Student: The target is ribosomal protein S7 from Eustigmatales: MKDKNITKHKIYSEREELVYKNLSTLVNKFVNQYMKKGKKEKAQSIFRQSVLKINLKGEKKGFLIFLKALKNVRPLVHTKNSRRGGATYQIPVPLSINRSFFLAIKILVDYARKKKGCFVDNLNFTLIEAANNKGECVKKREDLHNKVFKNKNLKN

The starting minibinder is: QNKLENLLFRQVDFLFDNPEGNKLYDELKKQSPEDRKKIFKEFYSEKGMPEEDIDVFFAIVIKIIKQE

A model of the two together, with the target as the first chain:
Amino acid sequence: MKDKNITKHKIYSEREELVYKNLSTLVNKFVNQYMKKGKKEKAQSIFRQSVLKINLKGEKKGFLIFLKALKNVRPLVHTKNSRRGGATYQIPVPLSINRSFFLAIKILVDYARKKKGCFVDNLNFTLIEAANNKGECVKKREDLHNKVFKNKNLKN
Amino acid sequence: QNKLENLLFRQVDFLFDNPEGNKLYDELKKQSPEDRKKIFKEFYSEKGMPEEDIDVFFAIVIKIIKQE
Repeated sequence: MKDKNITKHKIYSEREELVYKNLSTLVNKFVNQYMKKGKKEKAQSIFRQSVLKINLKGEKKGFLIFLKALKNVRPLVHTKNSRRGGATYQIPVPLSINRSFFLAIKILVDYARKKKGCFVDNLNFTLIEAANNKGECVKKREDLHNKVFKNKNLKN
Repeated sequence: QNKLENLLFRQVDFLFDNPEGNKLYDELKKQSPEDRKKIFKEFYSEKGMPEEDIDVFFAIVIKIIKQE
């Protein structure tokens, strides 16, 4: 009983730490995507201004919106090149979860960076739009999936 | 790690998309830390969730709230 209780308690503590690490990792990767010249504090300030100040119906939900936006934008599949008889074909392959979130981060940041105006405001708008399953970042995911499904018919 | 990330985003979907999840999230934000755990465990125990999963879900929700 003592050994089971100690092991069970240790497992719960490790799962809680892993949750914290995973969320911190997502935030760090997101911040790093738009960070310039190693200016980490400035990049983190942008995250606080653009993400953590998001209110919905008077309630602060910025971090929840950030996570939802990542989920809605992440692609689930991609293509890889395959050689057959000297020709190169694109074959659909599932993305790993880590690669899918990296792509989601890149899609969101690149779109916000591309827009004219203040980056903080553009990032804010982009995240809200994506969290509501709308906008160009979600459309880019759908276009990628449609492209992958078209290439599915090219299997020999 | 993939199971934990799937659990994380199922919880995010519930808290964001489901009206019941919205109400739970808003209520938890108003409550003291001790009351949050009690309310959360009561909610998910009624839905038949194993206690181990309840603890993980609670950790996820508390981390999200604290980032706000």

Tutor: Every structure and binding outcome here is predicted, not measured.

Student: Is the Q67D and E68R variant predicted to be stronger, weaker or unchanged?

Tutor: Much weaker, with no reliable pose. Binder Q67 rests on target F63, while E68 hydrogen-bonds to the target backbone from K61 to L64. Arginine may suit that lysine-rich stretch poorly, and aspartate is a poor partner for a ring. Either could be responsible.

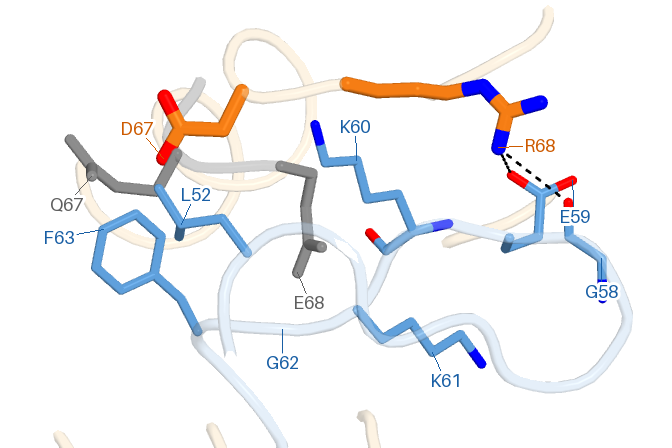
E68R and Q67D near target K61, G62 and F63, with old side chains gray, new ones orange and target residues blue. The close-ups each come from a single predicted structure, whose polar contacts are dashed; some don't hold up in repeat predictions, and the text doesn't count them.

Student: Can Q1M, D53V and I64L out-bind the reference, our best design so far?

Tutor: No, the variant is predicted to fall far short, and its placement is uncertain. Binder Q1 has no steady contact, but valine removes D53's salt bridge to target R15. Leucine also reshapes position 64, which fits against target F63, L64 and L67. I suspect those two mutations.

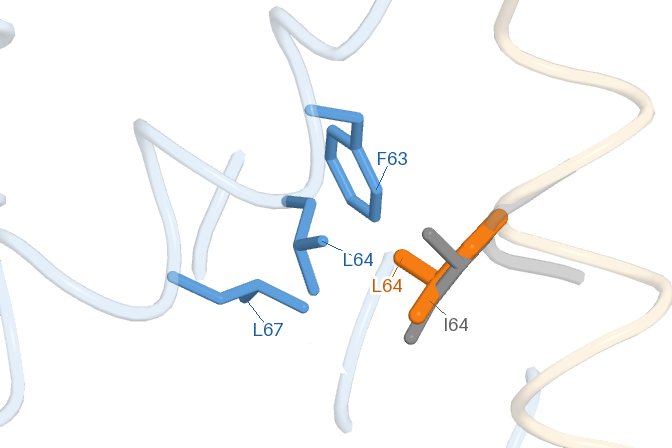
I64L, overlaid on the earlier pose, beside target F63, L64 and L67.

Student: Suppose we introduce F16L and D26N. What happens to binding?

Tutor: Probably little change, so the reference stays. Leucine keeps contact with target L64 and K68, trading A131 for I65. Asparagine gives up a salt bridge to target K61 but also ends a like-charge approach to E59. These exchanges may cancel.

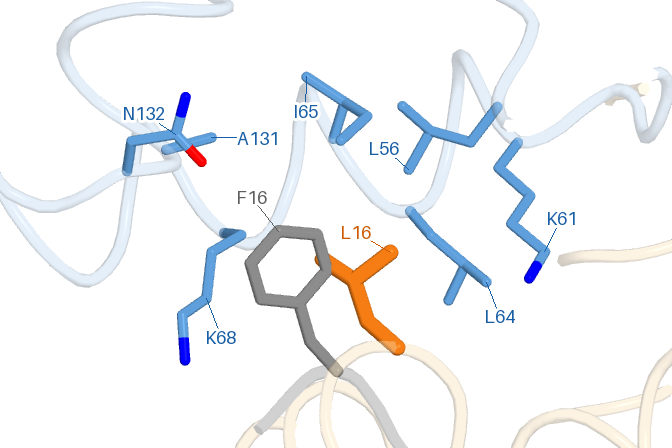
F16L among target L64, I65, K68 and A131.

Student: Do F9Y, I64V and Q67E give better affinity?

Tutor: No, predicted affinity is poorer, without a dependable pose. Binder F9 lies against target L67, K71 and F101, where a hydroxyl may be hard to accommodate. Valine shrinks a hydrophobic contact, and glutamate puts charge by target F63. Their effects can't be separated.

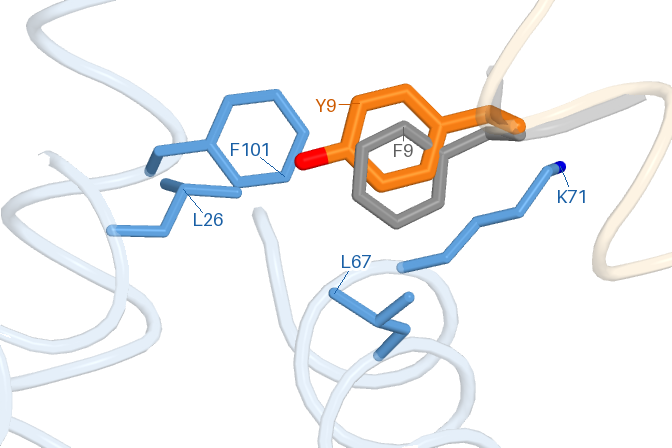
F9Y beside target L67, K71 and F101.

Student: Where do V12L, F16L and D17H belong: stronger, weaker or no change?

Tutor: Much weaker in the prediction, with no settled pose. F16L was tolerated alongside D26N, so suspicion falls on the others. Leucine may crowd binder V12's niche among target L64, L67 and K68, and histidine gives up D17's salt bridge to K68.

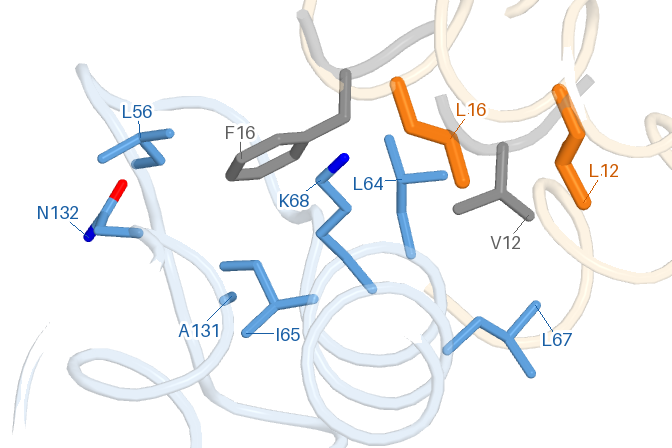
F16L and V12L, overlaid on the earlier pose, near target L64, L67 and K68.

Student: Can L8F with Q67I beat the reference?

Tutor: No, it is predicted to fall short, and no convincing pose emerges. Binder L8 meets target L23, where a ring may be too bulky. Isoleucine, branched close to the backbone, may also sit poorly against target F63.

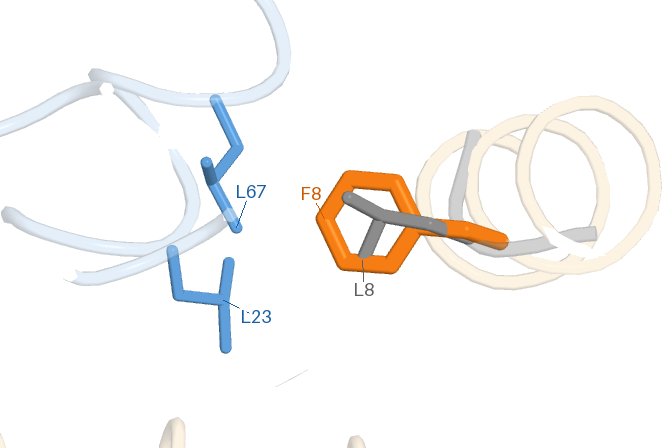
L8F near target L23 and L67.

Student: What if we introduce L4S, E5K and N6F?

Tutor: Binding would probably weaken greatly, and the pose is unresolved. Serine strips away binder L4's hydrophobic contact with target L18 and V19. Position 5, beside target I97, reverses its charge against a generally basic protein. N6 has no steady contact to lose.

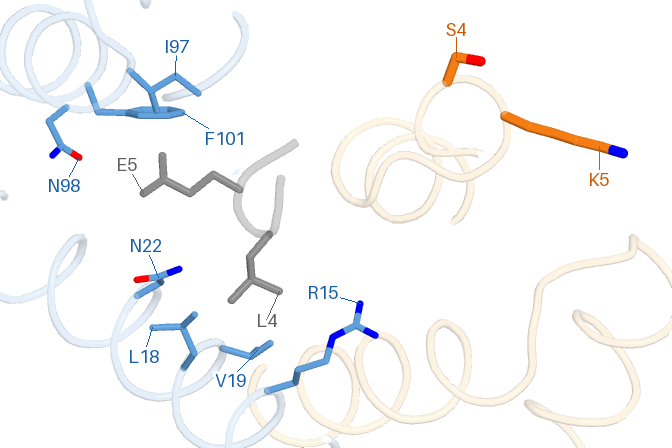
L4S and E5K, overlaid on the earlier pose, near target L18, V19 and I97.

Student: Do L4I and K63F improve affinity?

Tutor: Yes, predicted affinity is better, and this becomes the reference. Isoleucine keeps target V19 but loses L18. The binder's new F63 retains lysine's contacts with target Y20 and L23 and adds the target's own F63. Removing charge from that hydrophobic patch plausibly helps, though the mutations aren't tested apart.

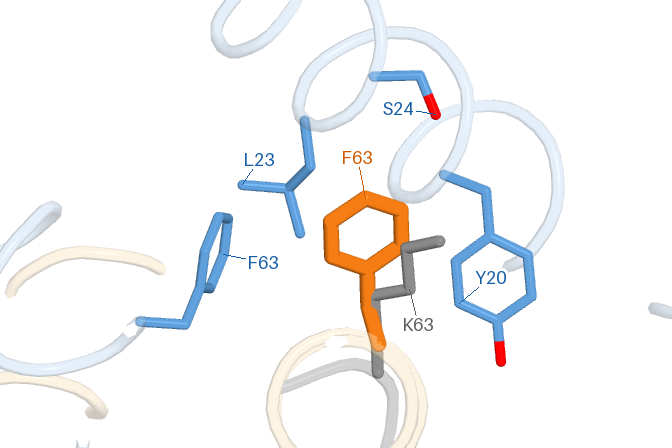
K63F against target Y20, L23 and F63.

Student: How would you sort E5M, F63L and Q67L: stronger, weaker or unchanged?

Tutor: Predicted stronger, so all three carry forward. Methionine loses E5's salt bridge to target R74, but keeps I97 and F101 and adds N22 and L26. Binder L63 keeps target Y20, exchanging L23 and F63 for Y12 and V19. Binder L67 offers target F63 a nonpolar partner. Better hydrophobic packing may outweigh the lost bridge.

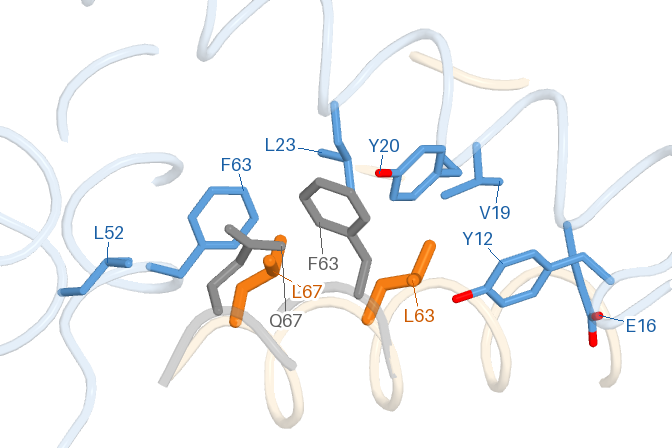
F63L and Q67L near target Y12, V19, Y20 and F63.

Student: Can L63F alone out-bind that reference?

Tutor: No, it falls short in the prediction. The ring returns to target L23 and F63, giving up Y12 and V19, and binder E68 loses its hydrogen bond to the target L64 backbone. This reversal isolates the position: leucine is favored here, perhaps because it lets the helix seat better.

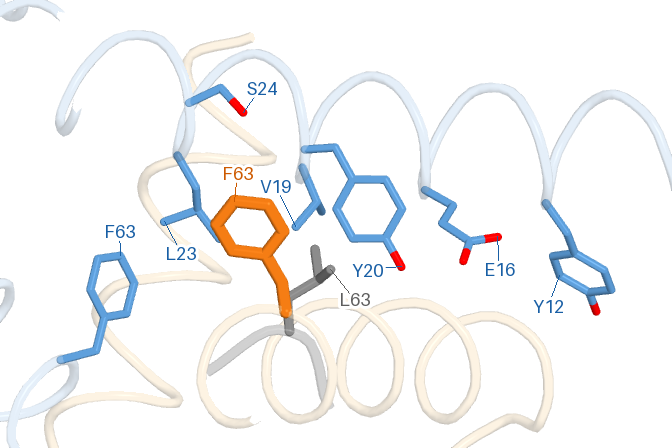
L63F among target Y12, V19, Y20, L23 and F63.

Student: Suppose we make E68F. What happens?

Tutor: Binding would probably weaken. Phenylalanine touches target L52, K61, G62 and F63, but loses glutamate's hydrogen bonds to the backbone of G62, F63 and L64. Those backbone groups, at the start of a helix, seem to prefer an acceptor to extra packing.

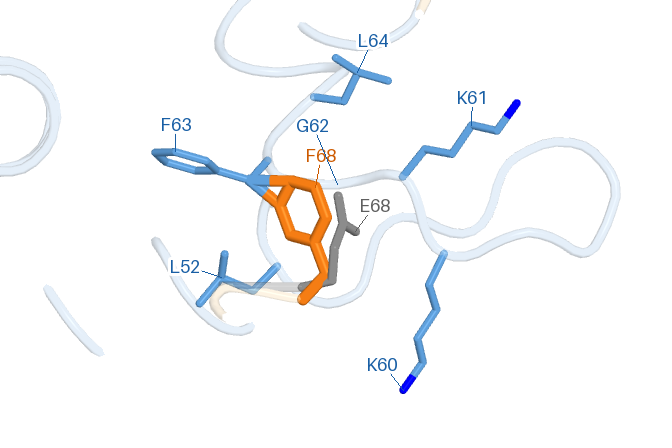
E68F by target L52, K61, G62, F63 and L64.

Student: Do D13T and L67I give better affinity?

Tutor: No, computed affinity is far poorer, with no trustworthy pose. Threonine cannot replace binder D13's salt bridges to target K68 and K71, a likely cost. Isoleucine also changes the shape presented to target F63.

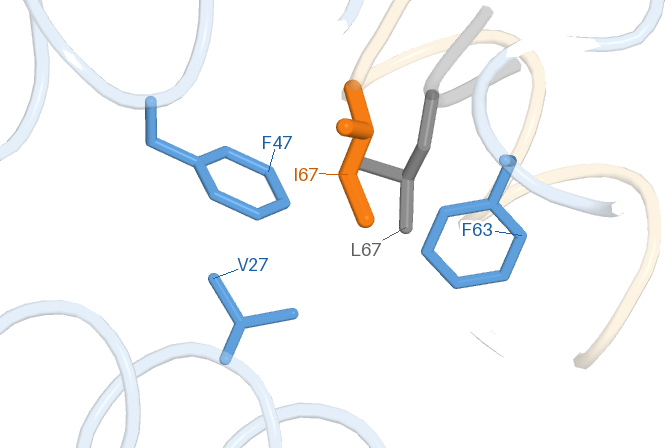
L67I near target V27, F47 and F63.

Student: Stronger, weaker or unchanged for D17Y with L67S?

Tutor: Predicted much weaker, and the placement is unclear. Tyrosine removes binder D17's salt bridge to target K68, while serine offers target F63 little to pack against. Both variants that replace D17 fare badly, although each carries other mutations.

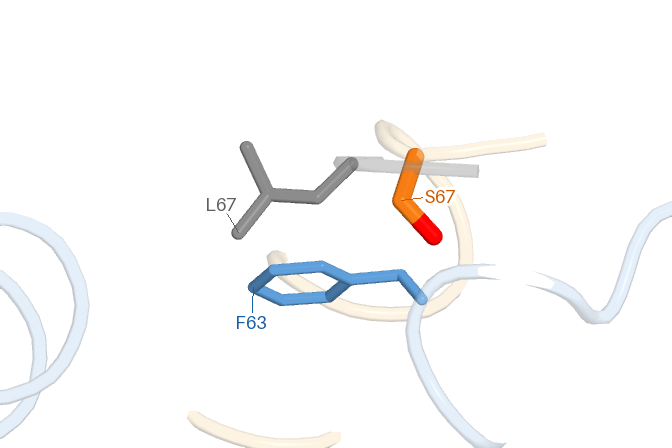
L67S beside target F63.

Student: Can F16H with L67M out-bind the reference?

Tutor: Yes, it is predicted to, and it becomes the new reference. Histidine keeps target L64 and K68 but loses A131. Flexible methionine keeps target F63 and reaches F47. Elsewhere, binder K37 gains a salt bridge to target E16, while binder D26 loses its bridge to K61. Neither mutation can take sole credit.

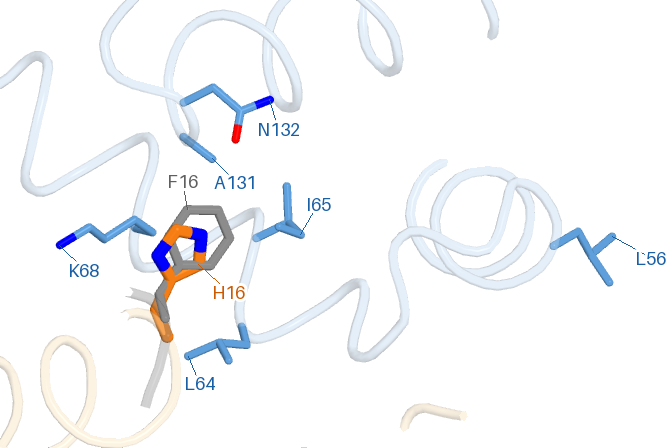
F16H near target L64, K68 and A131.

Student: What would L8V, N22H and E51W do to binding?

Tutor: It would probably weaken. The shorter valine only grazes target V19 and L23, where leucine packed against L23. Histidine loses binder N22's hydrogen bond to target K61. Tryptophan finds no steady partner, whereas E51 brushed target R15. The first two losses seem the likelier causes.

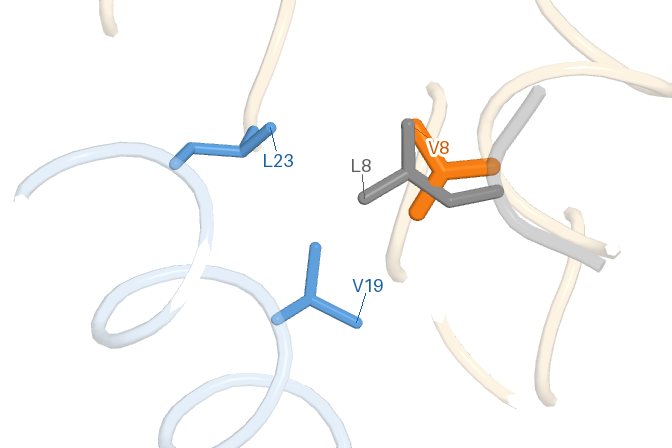
L8V near target V19 and L23.

Student: Does I60T give better affinity?

Tutor: Yes, predicted affinity improves, and it is kept. Both side chains only skim target V19, so local contacts don't explain the gain. Elsewhere, binder L8 gains packing on V19, and binder D53 replaces D55 in bridging to target R15, suggesting a small repositioning.

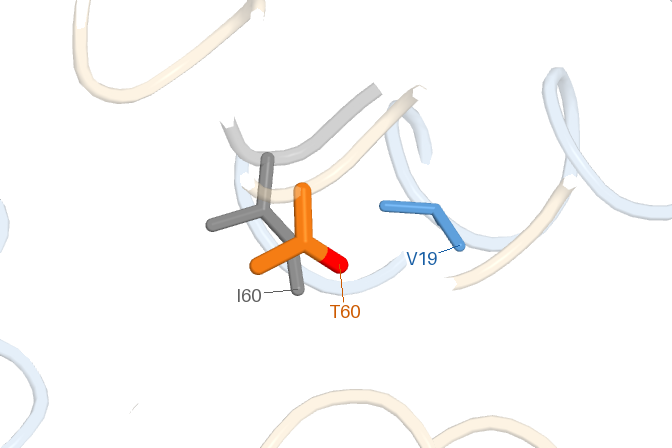
I60T beside target V19.

Student: Which design is best overall?

Tutor: That one, with a confidently modelled interface and far better predicted binding than the start. It carries L4I, E5M, F16H, I60T, K63L and Q67M: QNKIMNLLFRQVDFLHDNPEGNKLYDELKKQSPEDRKKIFKEFYSEKGMPEEDIDVFFATVILIIKME

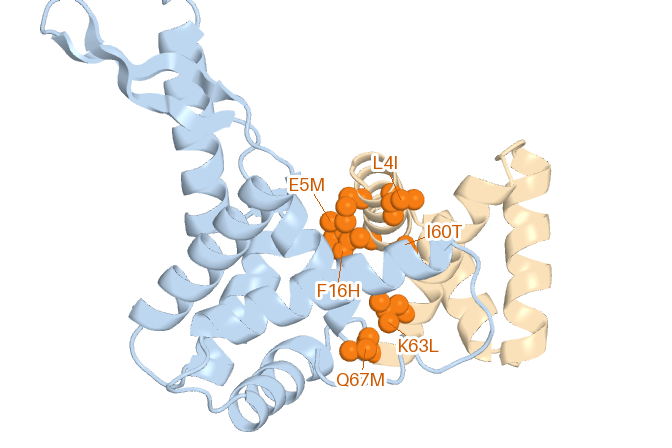
The final complex, with the target pale blue, the binder pale orange and side chains differing from the start as orange spheres.

Student: What does this target want from a binder?

Tutor: The predictions favor a well-fitted hydrophobic face. On the binder's first helix, I4, M5, L8, F9 and V12 cover the target surface formed by V19, L23, L26, L64, L67, I97 and F101. On its fourth helix, L63, I64 and M67 meet target Y20, L23, F63, L64 and L67. Leucine beats phenylalanine at binder position 63, while position 16 accepts several side chains and position 60 does well with threonine.

Around that face, they favor acidic binder residues: D13 and D17 for target K68 and K71, and D53 for target R15. Binder N22 supplies a hydrogen bond to target K61. Glutamate is preferred to phenylalanine at binder position 68, though its backbone hydrogen bonds are absent from the final model.

Variants that remove those acids, resize binder residues 8 or 12, or put a charged or small polar side chain at 67 are all predicted to bind worse. Most combine several mutations, so these are cautions rather than individual verdicts.